# Editing a nanobody against a DUF1834 family protein

An aspartate stands on one helix of the target, a DUF1834 family protein, placing a negative charge among alanines and methionines. That helix, a second helical stretch and a few loop residues form the site addressed by the binder, a nanobody (VHH). All structures here are computed models, and every binding outcome is a prediction drawn from them rather than a measurement.

Target sequence: MVTTTISQLDLVQLRKVIQQALQLPEHSVISGYLPKGQRYPCAFVTVDLLSTEEIGQSRRAFNGKTERITTSCLSTISLSAYGTGAITLVNKLRSVLQSSAMIDAFNAMHCAIIDYSAVRNLTATLGGGYEERGQMDLTLSHQIIIETPLEAIAQVDVATNQQLTKNIRR

Starting nanobody: EVQLVESGGGVVQPGGSLRLSCVASRITLSDSIIAWYRQTPGNQRDWLATIFDSGSTNYADSVKGRFTVSRDNAKNTVYLQMNSLRPEDTALYYCRDLFKDYWGQGTLVTVSS

Predicted starting complex, target first:
């Protein structure tokens, strides 16, 4: 059985959207996994997917050849800025998230902002250094859509029964 | 200094097609997130479509399947191909560098019999 992911939260596009929104140089918005010992000469932002929570039951649809499974999700994203001016940068990010440009960008990514936290000052000493850090959480709604192939005769029978019994999932 | 210029608007019959162009100067569109909007008199601008720097695209439900956005990096140009045009598509059409907040002057599309 071959499954194909049709839609999911795209962290690569999210990083690009944040980079453009904050007018940062390319490669200034990254995942939270950094090589150890790497120094940060300029302000930069990390994007970390902390959790994904499914809302309700998955929905199923059949088109005679495939089964489409749609799952509504809430994902919590940690956004951190590091370097000189990091707190100001996260405050700017929080403000920009309310803009029409950001709303349009999230719509284009098939997601929507559900909630965002206050900015936290997490400046700390770590490993013998002092590093300014600001942080906030962002909660996004999105969907995960997966398709699987079905045999034509079985698809007809299964699609009819699945649509009638969809909320009695096994 | 930075200019976005839309072109390709005109008068077309229902069911017809037009291709709009958005040409940029002083910025590189291949590194930008570009969106198309339209506006009728007395209304807010409506988002239609976005093309990301990766080439990925997304569309508003009202135009999905009829409109296609594309990019030609060699010409520093973004296109909006509009097919199966309807009278309600009559509007002033704009391109925008979404986060640098540059807008073009708009190009008028009129769909009428």
């Amino acid at each position: 059985m071959v499954t194909t992911t049709i839609s999911q939260l795209d962290l690569v596009q999210l990083r690009k959207v944040i980079q453009q929104a904050l007018q940062l140089p390319e490669h200034s918005v990254i995942s939270g996994y950094l090589p150890k010992g790497q120094r940060y000469p300029c302000a930069f932002v990390t994007v970390d997917l902390l959790s994904t929570e499914e809302i309700g039951q998955s929905r199923r649809a059949f088109n005679g050849k495939t089964e489409r499974i749609t799952t509504s999700c809430l994902s919590t994203i940690s956004l951190s800025a590091y370097g000189t001016g990091a707190i100001t940068l996260v405050n700017k990010l929080r403000s920009v998230l309310q803009s029409s440009a950001m709303i349009d960008a999230f719509n284009a990514m098939h997601c929507a902002i559900i909630d965002y936290s206050a900015v936290r000052n997490l400046t700390a000493t770590l490993g013998g250094g002092y590093e300014e850090r600001g942080q906030m959480d962002l909660t996004l709604s999105h969907q995960i859509i997966i398709e699987t192939p079905l045999e034509a005769i079985a698809q007809v029978d299964v699609a009819t029964n699945q649509q009638l019994t969809k909320n009695i999932r096994r | 200094e930075v200019q976005l210029v839309e072109s390709g608007g005109g008068v077309v019959q229902p069911g017809g097609s037009l291709r709009l162009s958005c040409v940029a100067s002083r910025i590189t569109l291949s590194d930008s997130i570009i969106a198309w909007y339209r506006q009728t008199p007395g209304n807010q601008r409506d988002w239609l479509a976005t093309i990301f720097d990766s080439g990925s695209t997304n569309y508003a439900d009202s135009v999905k399947g009829r409109f296609t956005v594309s990019r030609d990096n060699a010409k520093n140009t973004v296109y909006l191909q509009m097919n199966s045009l309807r009278p309600e598509d009559t509007a002033l059409y704009y391109c925008r560098d979404l986060f640098k907040d540059y807008w073009g002057q708009g190009t008028l599309v009129t769909v009428s019999s």

Numbering runs sequentially along each chain and follows no antibody scheme. At the start, the binder's framework residues Tyr37 and Trp47 and its CDR3 residue Arg96 meet that aspartate, target Asp104. Binder Phe52 and Phe99 each span the two helical stretches, while CDR1 lies against target Val17 and Gln20. Each step edits the best design so far, called the reference, and is compared with it.

Step 1. In the p.Arg96Tyr variant, the predicted interaction with the target is weakened. Binder Arg96 forms a salt bridge with target Asp104 in the reference, whereas the variant cannot be placed reliably on the target. Tyrosine is uncharged, so loss of the charge pairing is a plausible cause. The edit is dropped.

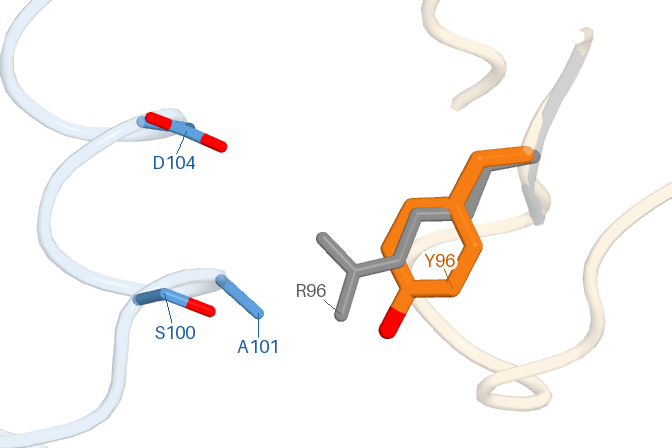
The p.Arg96Tyr variant laid onto the reference pose near target Ser100, Ala101 and Asp104, with the old side chain gray, the new one orange and target residues blue. Here and below, any dashes link polar atoms that lie close in one sampled model; the text goes by what most predictions agree on, which may be fewer bonds.

Step 2. In terms of predicted binding, p.Arg96Val is a setback from the reference. Valine has neither the length nor the charge to pair with target Asp104, and no dependable complex emerges. With both a large and a small neutral replacement faring worse, the charge seems useful in this design, and binder Arg96 stays.

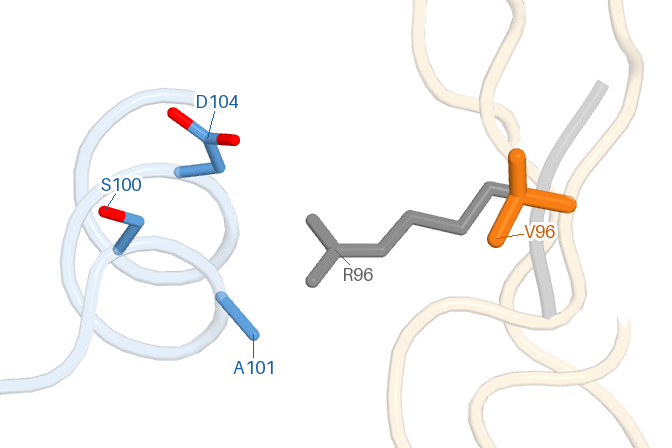
The p.Arg96Val edit beside target Ser100, Ala101 and Asp104.

Step 3. For p.Ile33Val, the prediction is that binding worsens. Binder Ile33, in CDR1, rests against target Val17 and Gln20. Valine is just one carbon smaller and may fall short of that surface, although the variant's placement is too uncertain to confirm this. Isoleucine is retained.

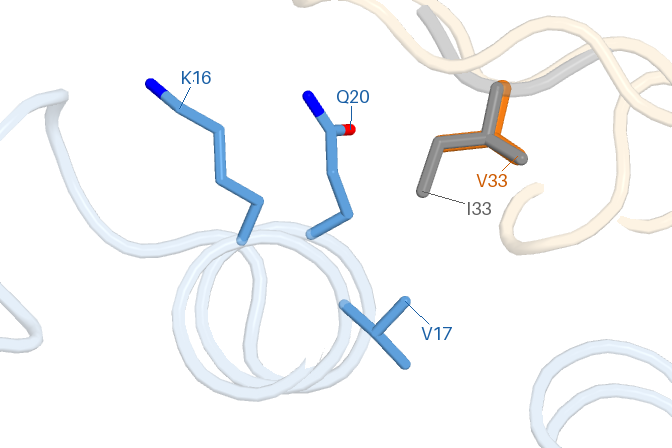
The p.Ile33Val edit with target Lys16, Val17 and Gln20.

Step 4. The edit p.Ser32Arg has a favorable effect on predicted binding. Serine at this CDR1 position only grazes target Gln20, while the longer arginine forms a hydrogen bond with it. Target Lys16 also gains a hydrogen bond from the backbone of binder Asp31 and packing from binder Ile33. In exchange, binder Trp47 loses its packing with target Asp104, binder Asn58 its bond to the backbone of target Asn107, and binder Leu98 its packing with target Ala101. Closer engagement of CDR1 appears to outweigh these losses, and the variant becomes the reference.

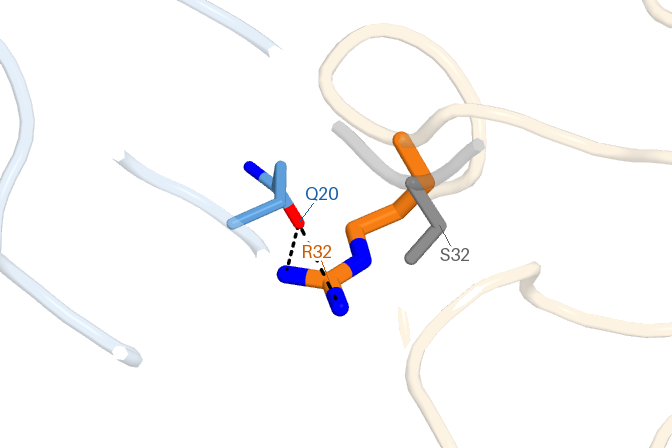
The p.Ser32Arg edit beside target Gln20.

Step 5. In the p.Phe99Thr variant, the modelled interaction is greatly weakened. Binder Phe99, in CDR3, sits in a largely nonpolar patch formed by target Val17, Gln20, Ala21, Ala101, Met102 and Ala105. The variant has no trustworthy placement, and a small, partly polar threonine probably cannot cover that surface. The reference stands.

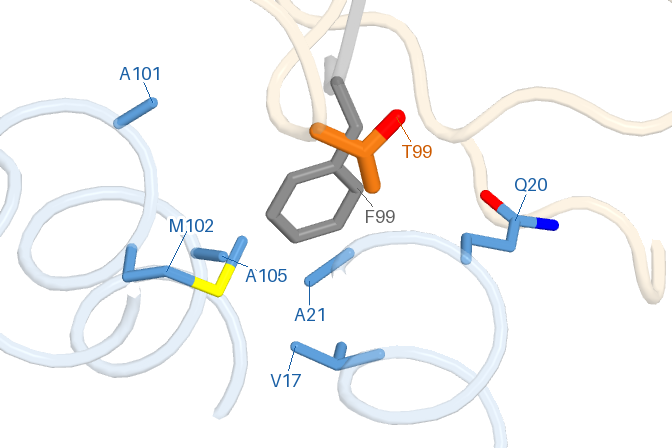
The p.Phe99Thr edit among target Val17, Gln20, Ala21, Ala101, Met102 and Ala105.

Step 6. In terms of computed binding, p.Phe52Tyr falls far behind the reference. Binder Phe52, in CDR2, lies against target Gln13, Ala108 and Met109. Tyrosine adds only a hydroxyl, yet the complex can no longer be modelled with confidence. A buried hydroxyl needs both space and a hydrogen-bond partner, and this spot may lack either one. The edit is discarded.

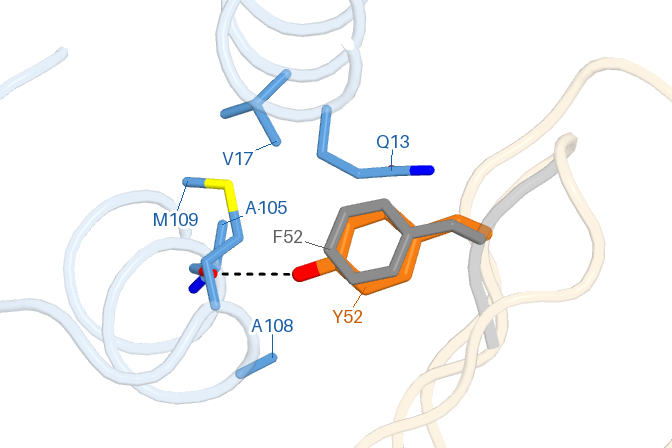
The p.Phe52Tyr edit with target Gln13, Val17, Ala105, Ala108 and Met109.

Step 7. With p.Asn58Leu, predicted binding worsens sharply. Binder Asn58, in CDR2, nestles against target Ala108 and His110, hydrogen-bonding to the alanine's backbone and to the histidine. The leucine variant yields no reliable arrangement. Its side chain cannot make those bonds and may crowd the end of the target helix without offering anything in return. The reference is unchanged.

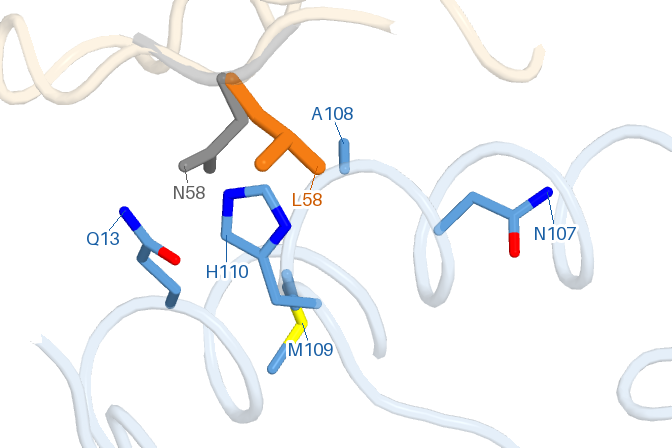
The p.Asn58Leu variant laid onto the reference pose near target Gln13, Asn107, Ala108, Met109 and His110.

Step 8. The edit p.Asp53Leu is strongly unfavorable for predicted binding. Binder Asp53, in CDR2, leans on target Lys16 and forms a salt bridge with it. The variant's position on the target is unresolved, but placing a hydrocarbon beside a charged lysine is a likely penalty. Aspartate stays.

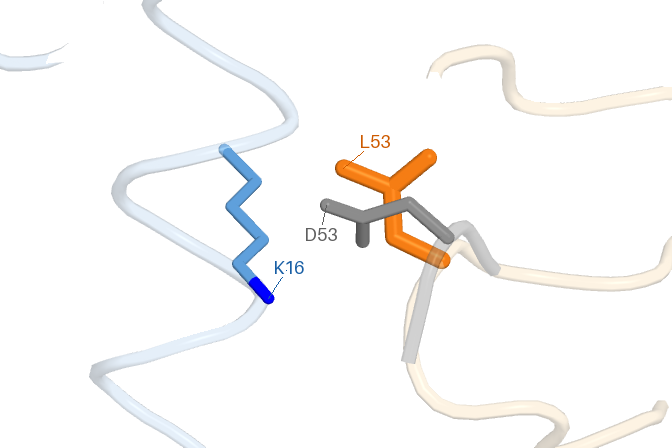
The p.Asp53Leu edit beside target Lys16.

Step 9. In the p.Phe99Trp variant, the interaction is predicted to be much weaker. Tryptophan preserves aromatic character, but no convincing complex results. Its double ring may be too large for the space that phenylalanine occupies between the target helices, which suggests that shape matters as well as hydrophobicity. The edit is not kept.

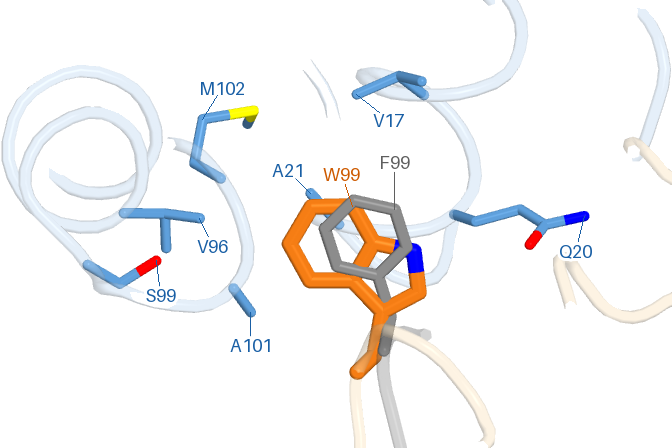
The p.Phe99Trp edit among target Val17, Gln20, Ala21, Val96, Ser99, Ala101 and Met102.

Step 10. In terms of expected binding, p.Phe99Ser is a large loss relative to the reference. The model again fails to settle on a placement. Like threonine, serine is small and polar, and it presumably leaves target Val17, Ala21 and Met102 without their nonpolar partner. Binder Phe99 remains.

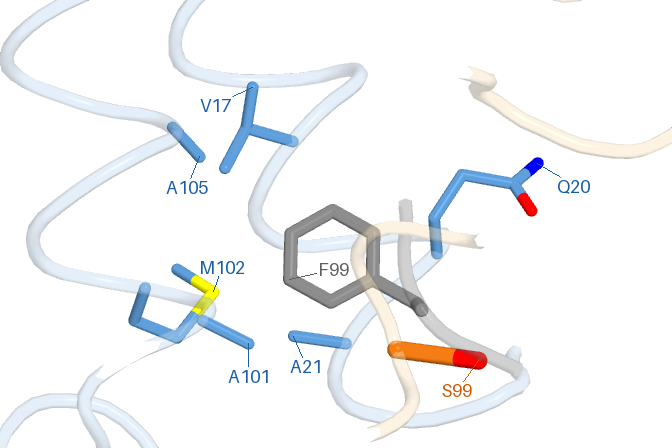
The p.Phe99Ser edit among target Val17, Gln20, Ala21, Ala101, Met102 and Ala105.

Step 11. For p.Tyr59Leu, predicted binding holds about level. Binder Tyr59, in CDR2, only brushes target His110, and leucine makes no consistent contact with the target. The position seems peripheral, with little to lose. A tie does not displace the reference, so tyrosine stays.

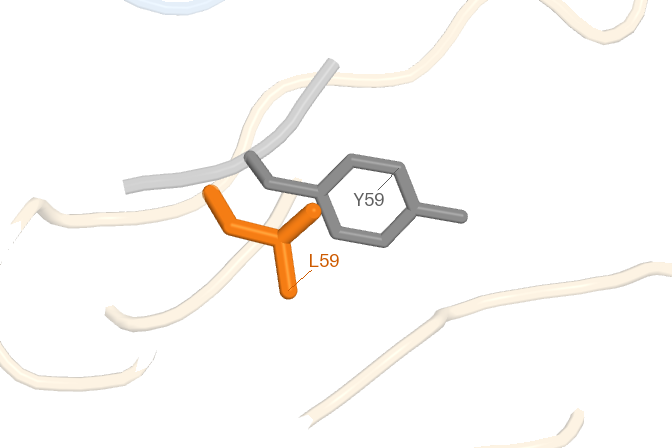
The p.Tyr59Leu edit, with no target residue close enough to be drawn.

Step 12. The edit p.Leu98Gly has an unfavorable effect on computed binding. Binder Leu98, in CDR3, presses against target Ala105, whereas glycine merely skims target Ala101. Binder Arg32 loses its hydrogen bond to target Gln20, and the backbone of binder Ile33 gains one. Binder Trp47 and Asn58 also recover their contacts with target Asp104 and the Asn107 backbone, respectively. These gains apparently do not make up for the missing leucine, and the edit is dropped.

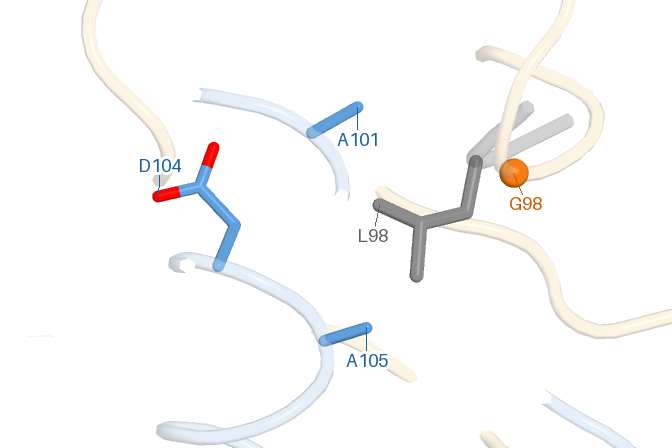
The p.Leu98Gly edit with target Ala101, Asp104 and Ala105.

Step 13. In the p.Asn58Gly variant, the predicted interaction is greatly strengthened. Glycine gives up the asparagine's hydrogen bonds and hardly reaches target Ala108 and His110, so the local contacts do not explain the gain. Elsewhere, binder Asp53 and Ser54 form hydrogen bonds to target Gln13, and binder Trp47 settles against target Asp104. The CDR1 contacts gained in step 4 disappear, including the bond from binder Arg32 to target Gln20. Removing the side chain, or freeing the backbone, may let CDR2 seat better, a reading that also fits the poor result with leucine. This variant, carrying p.Ser32Arg/p.Asn58Gly, becomes the reference.

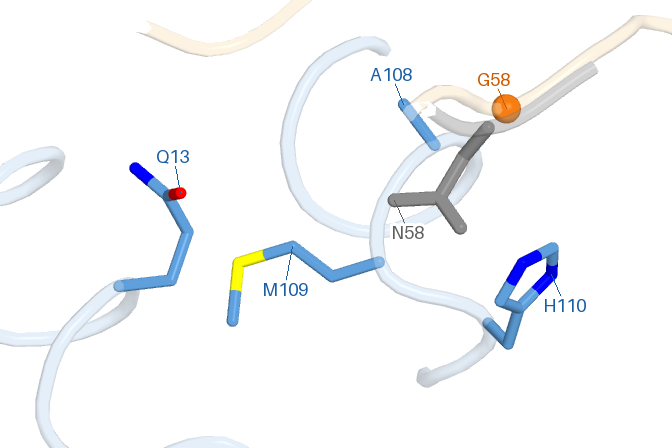
The p.Asn58Gly edit with target Gln13, Ala108, Met109 and His110.

Step 14. In terms of predicted binding, p.Ile33Met is neither a clear gain nor a clear loss. Methionine keeps the packing against target Val17 and Gln20 and extends to Lys16, while binder Phe52 picks up target Ala105. Taken with the earlier valine result, this suggests that the position needs sufficient reach but profits little from more. The reference keeps isoleucine.

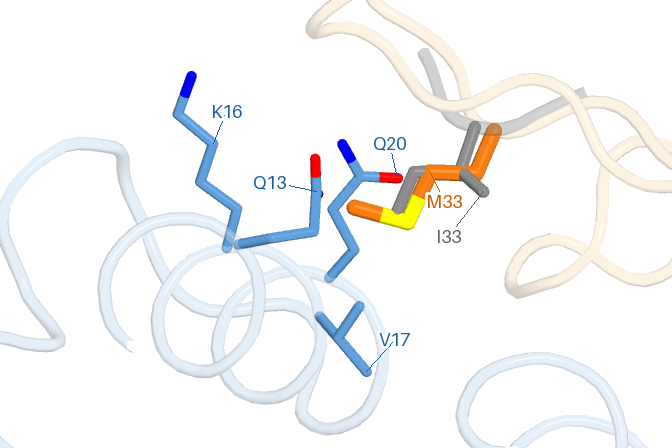
The p.Ile33Met edit with target Gln13, Lys16, Val17 and Gln20.

Step 15. With p.Leu98Phe, modelled binding becomes far worse. In the present reference, binder Leu98 lies on target Ala101 and Ala105, whereas phenylalanine lies on Asp104 and Ala105. Binder Tyr37 loses its packing with target Asp104, binder Phe99 its packing with target Ala105, and binder Asp53 its bond to target Gln13. The ring seems to displace its neighbors, at a cost that a new hydrogen bond from the backbone of binder Thr57 to target His110 does not repay. Leucine stays.

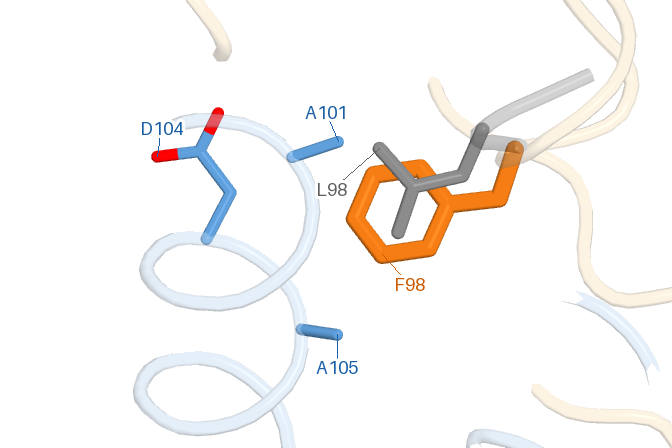
The p.Leu98Phe edit with target Ala101, Asp104 and Ala105.

Step 16. The edit p.Phe99Met is unfavorable for predicted binding. Methionine still meets target Val17, Gln20, Ala21 and Met102, but no longer covers Ala101 or Ala105. Binder Asp31 loses its backbone bond to target Gln20, and binder Ile33 its packing with target Val17. Binder Arg96 regains the salt bridge with target Asp104, which the present reference lacks. A flexible nonpolar chain appears to be only a partial substitute for the ring, and the edit is set aside.

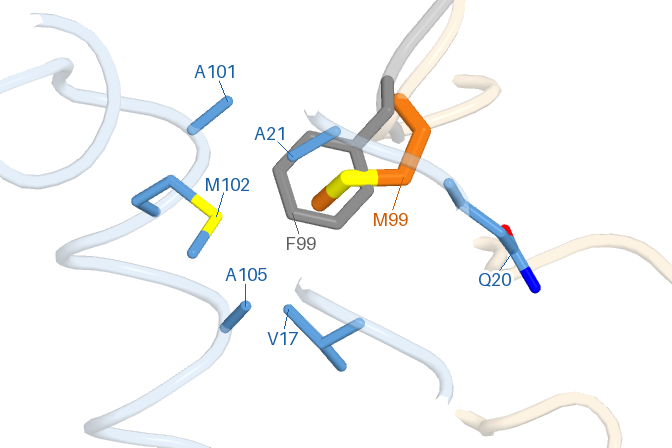
The p.Phe99Met edit among target Val17, Gln20, Ala21, Ala101, Met102 and Ala105.

Step 17. In the p.Asp53Glu variant, the computed interaction is roughly preserved. Glutamate keeps the hydrogen bond to target Gln13 and the packing with target Lys16, though not the salt bridge. Since leucine fares so poorly here, a polar, acidic side chain may matter more than that particular ion pair. The reference retains aspartate.

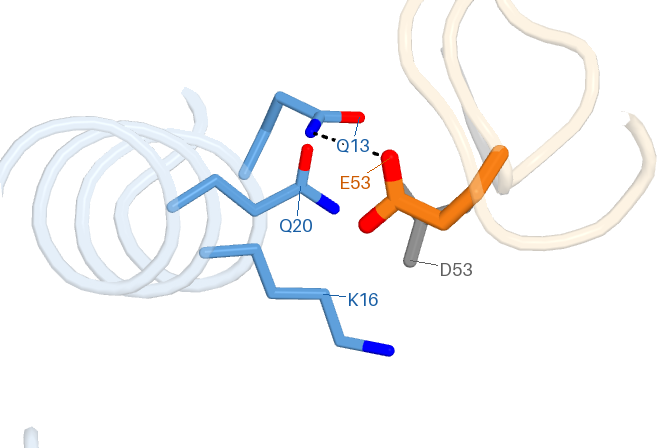
The p.Asp53Glu edit with target Gln13, Lys16 and Gln20.

Step 18. In terms of predicted binding, p.Thr57His is about even with the reference. Both threonine and histidine at this CDR2 position make only glancing contact with target Ala108 and His110, which probably explains the tolerance. Binder Phe52 adds packing with target Ala105 to no evident benefit, and the edit is not carried forward.

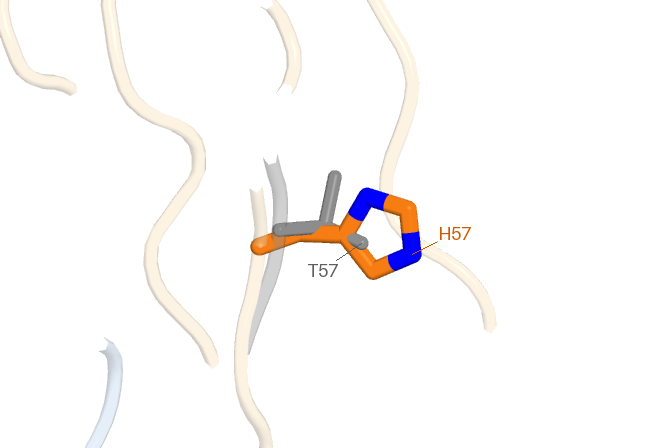
The p.Thr57His edit, with no target residue near enough to be drawn.

The best design overall is p.Ser32Arg/p.Asn58Gly, from step 13. It is predicted to bind far better than the starting nanobody, and its interface is modelled with moderate confidence.

Final nanobody: EVQLVESGGGVVQPGGSLRLSCVASRITLSDRIIAWYRQTPGNQRDWLATIFDSGSTGYADSVKGRFTVSRDNAKNTVYLQMNSLRPEDTALYYCRDLFKDYWGQGTLVTVSS

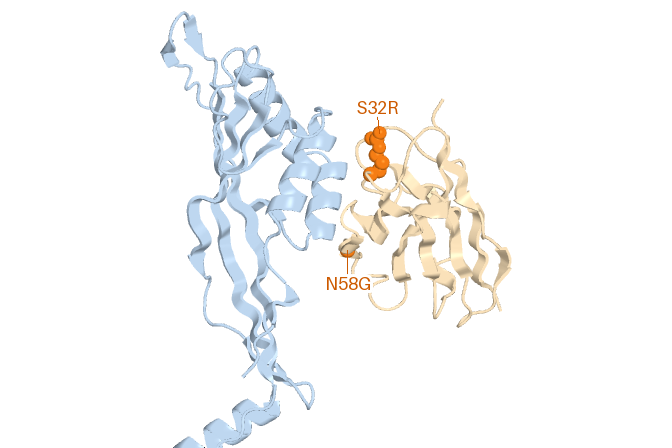
The whole final complex, with the target pale blue, the binder pale orange and the p.Ser32Arg/p.Asn58Gly positions as orange spheres.

For this target, the predictions favor a closely fitted nonpolar center. Binder Phe99 covers the patch around target Val17, Ala21 and Met102, and binder Phe52 covers target Ala108 and Met109. Beside them, medium-sized nonpolar side chains do best: leucine at binder position 98, over target Ala101 and Ala105, and isoleucine or methionine at position 33. Binder Tyr37, Trp47 and Thr50 line the helix bearing target Asp104 and Ala108, though no step tests them.

Around that center, the predictions favor glycine at binder position 58 and an acidic residue at position 53, facing target Gln13 and Lys16. Arginine is preferred at binder positions 32 and 96 when tested in the starting design, although neither keeps its polar contact in the final model. Binder positions 57 and 59 tolerate the edits tried without benefit. The changes to avoid in the binder are shrinking or enlarging Phe99 or Leu98, adding a hydroxyl to Phe52, shortening Ile33, replacing Arg96 with a neutral residue, and placing leucine at position 53 or 58.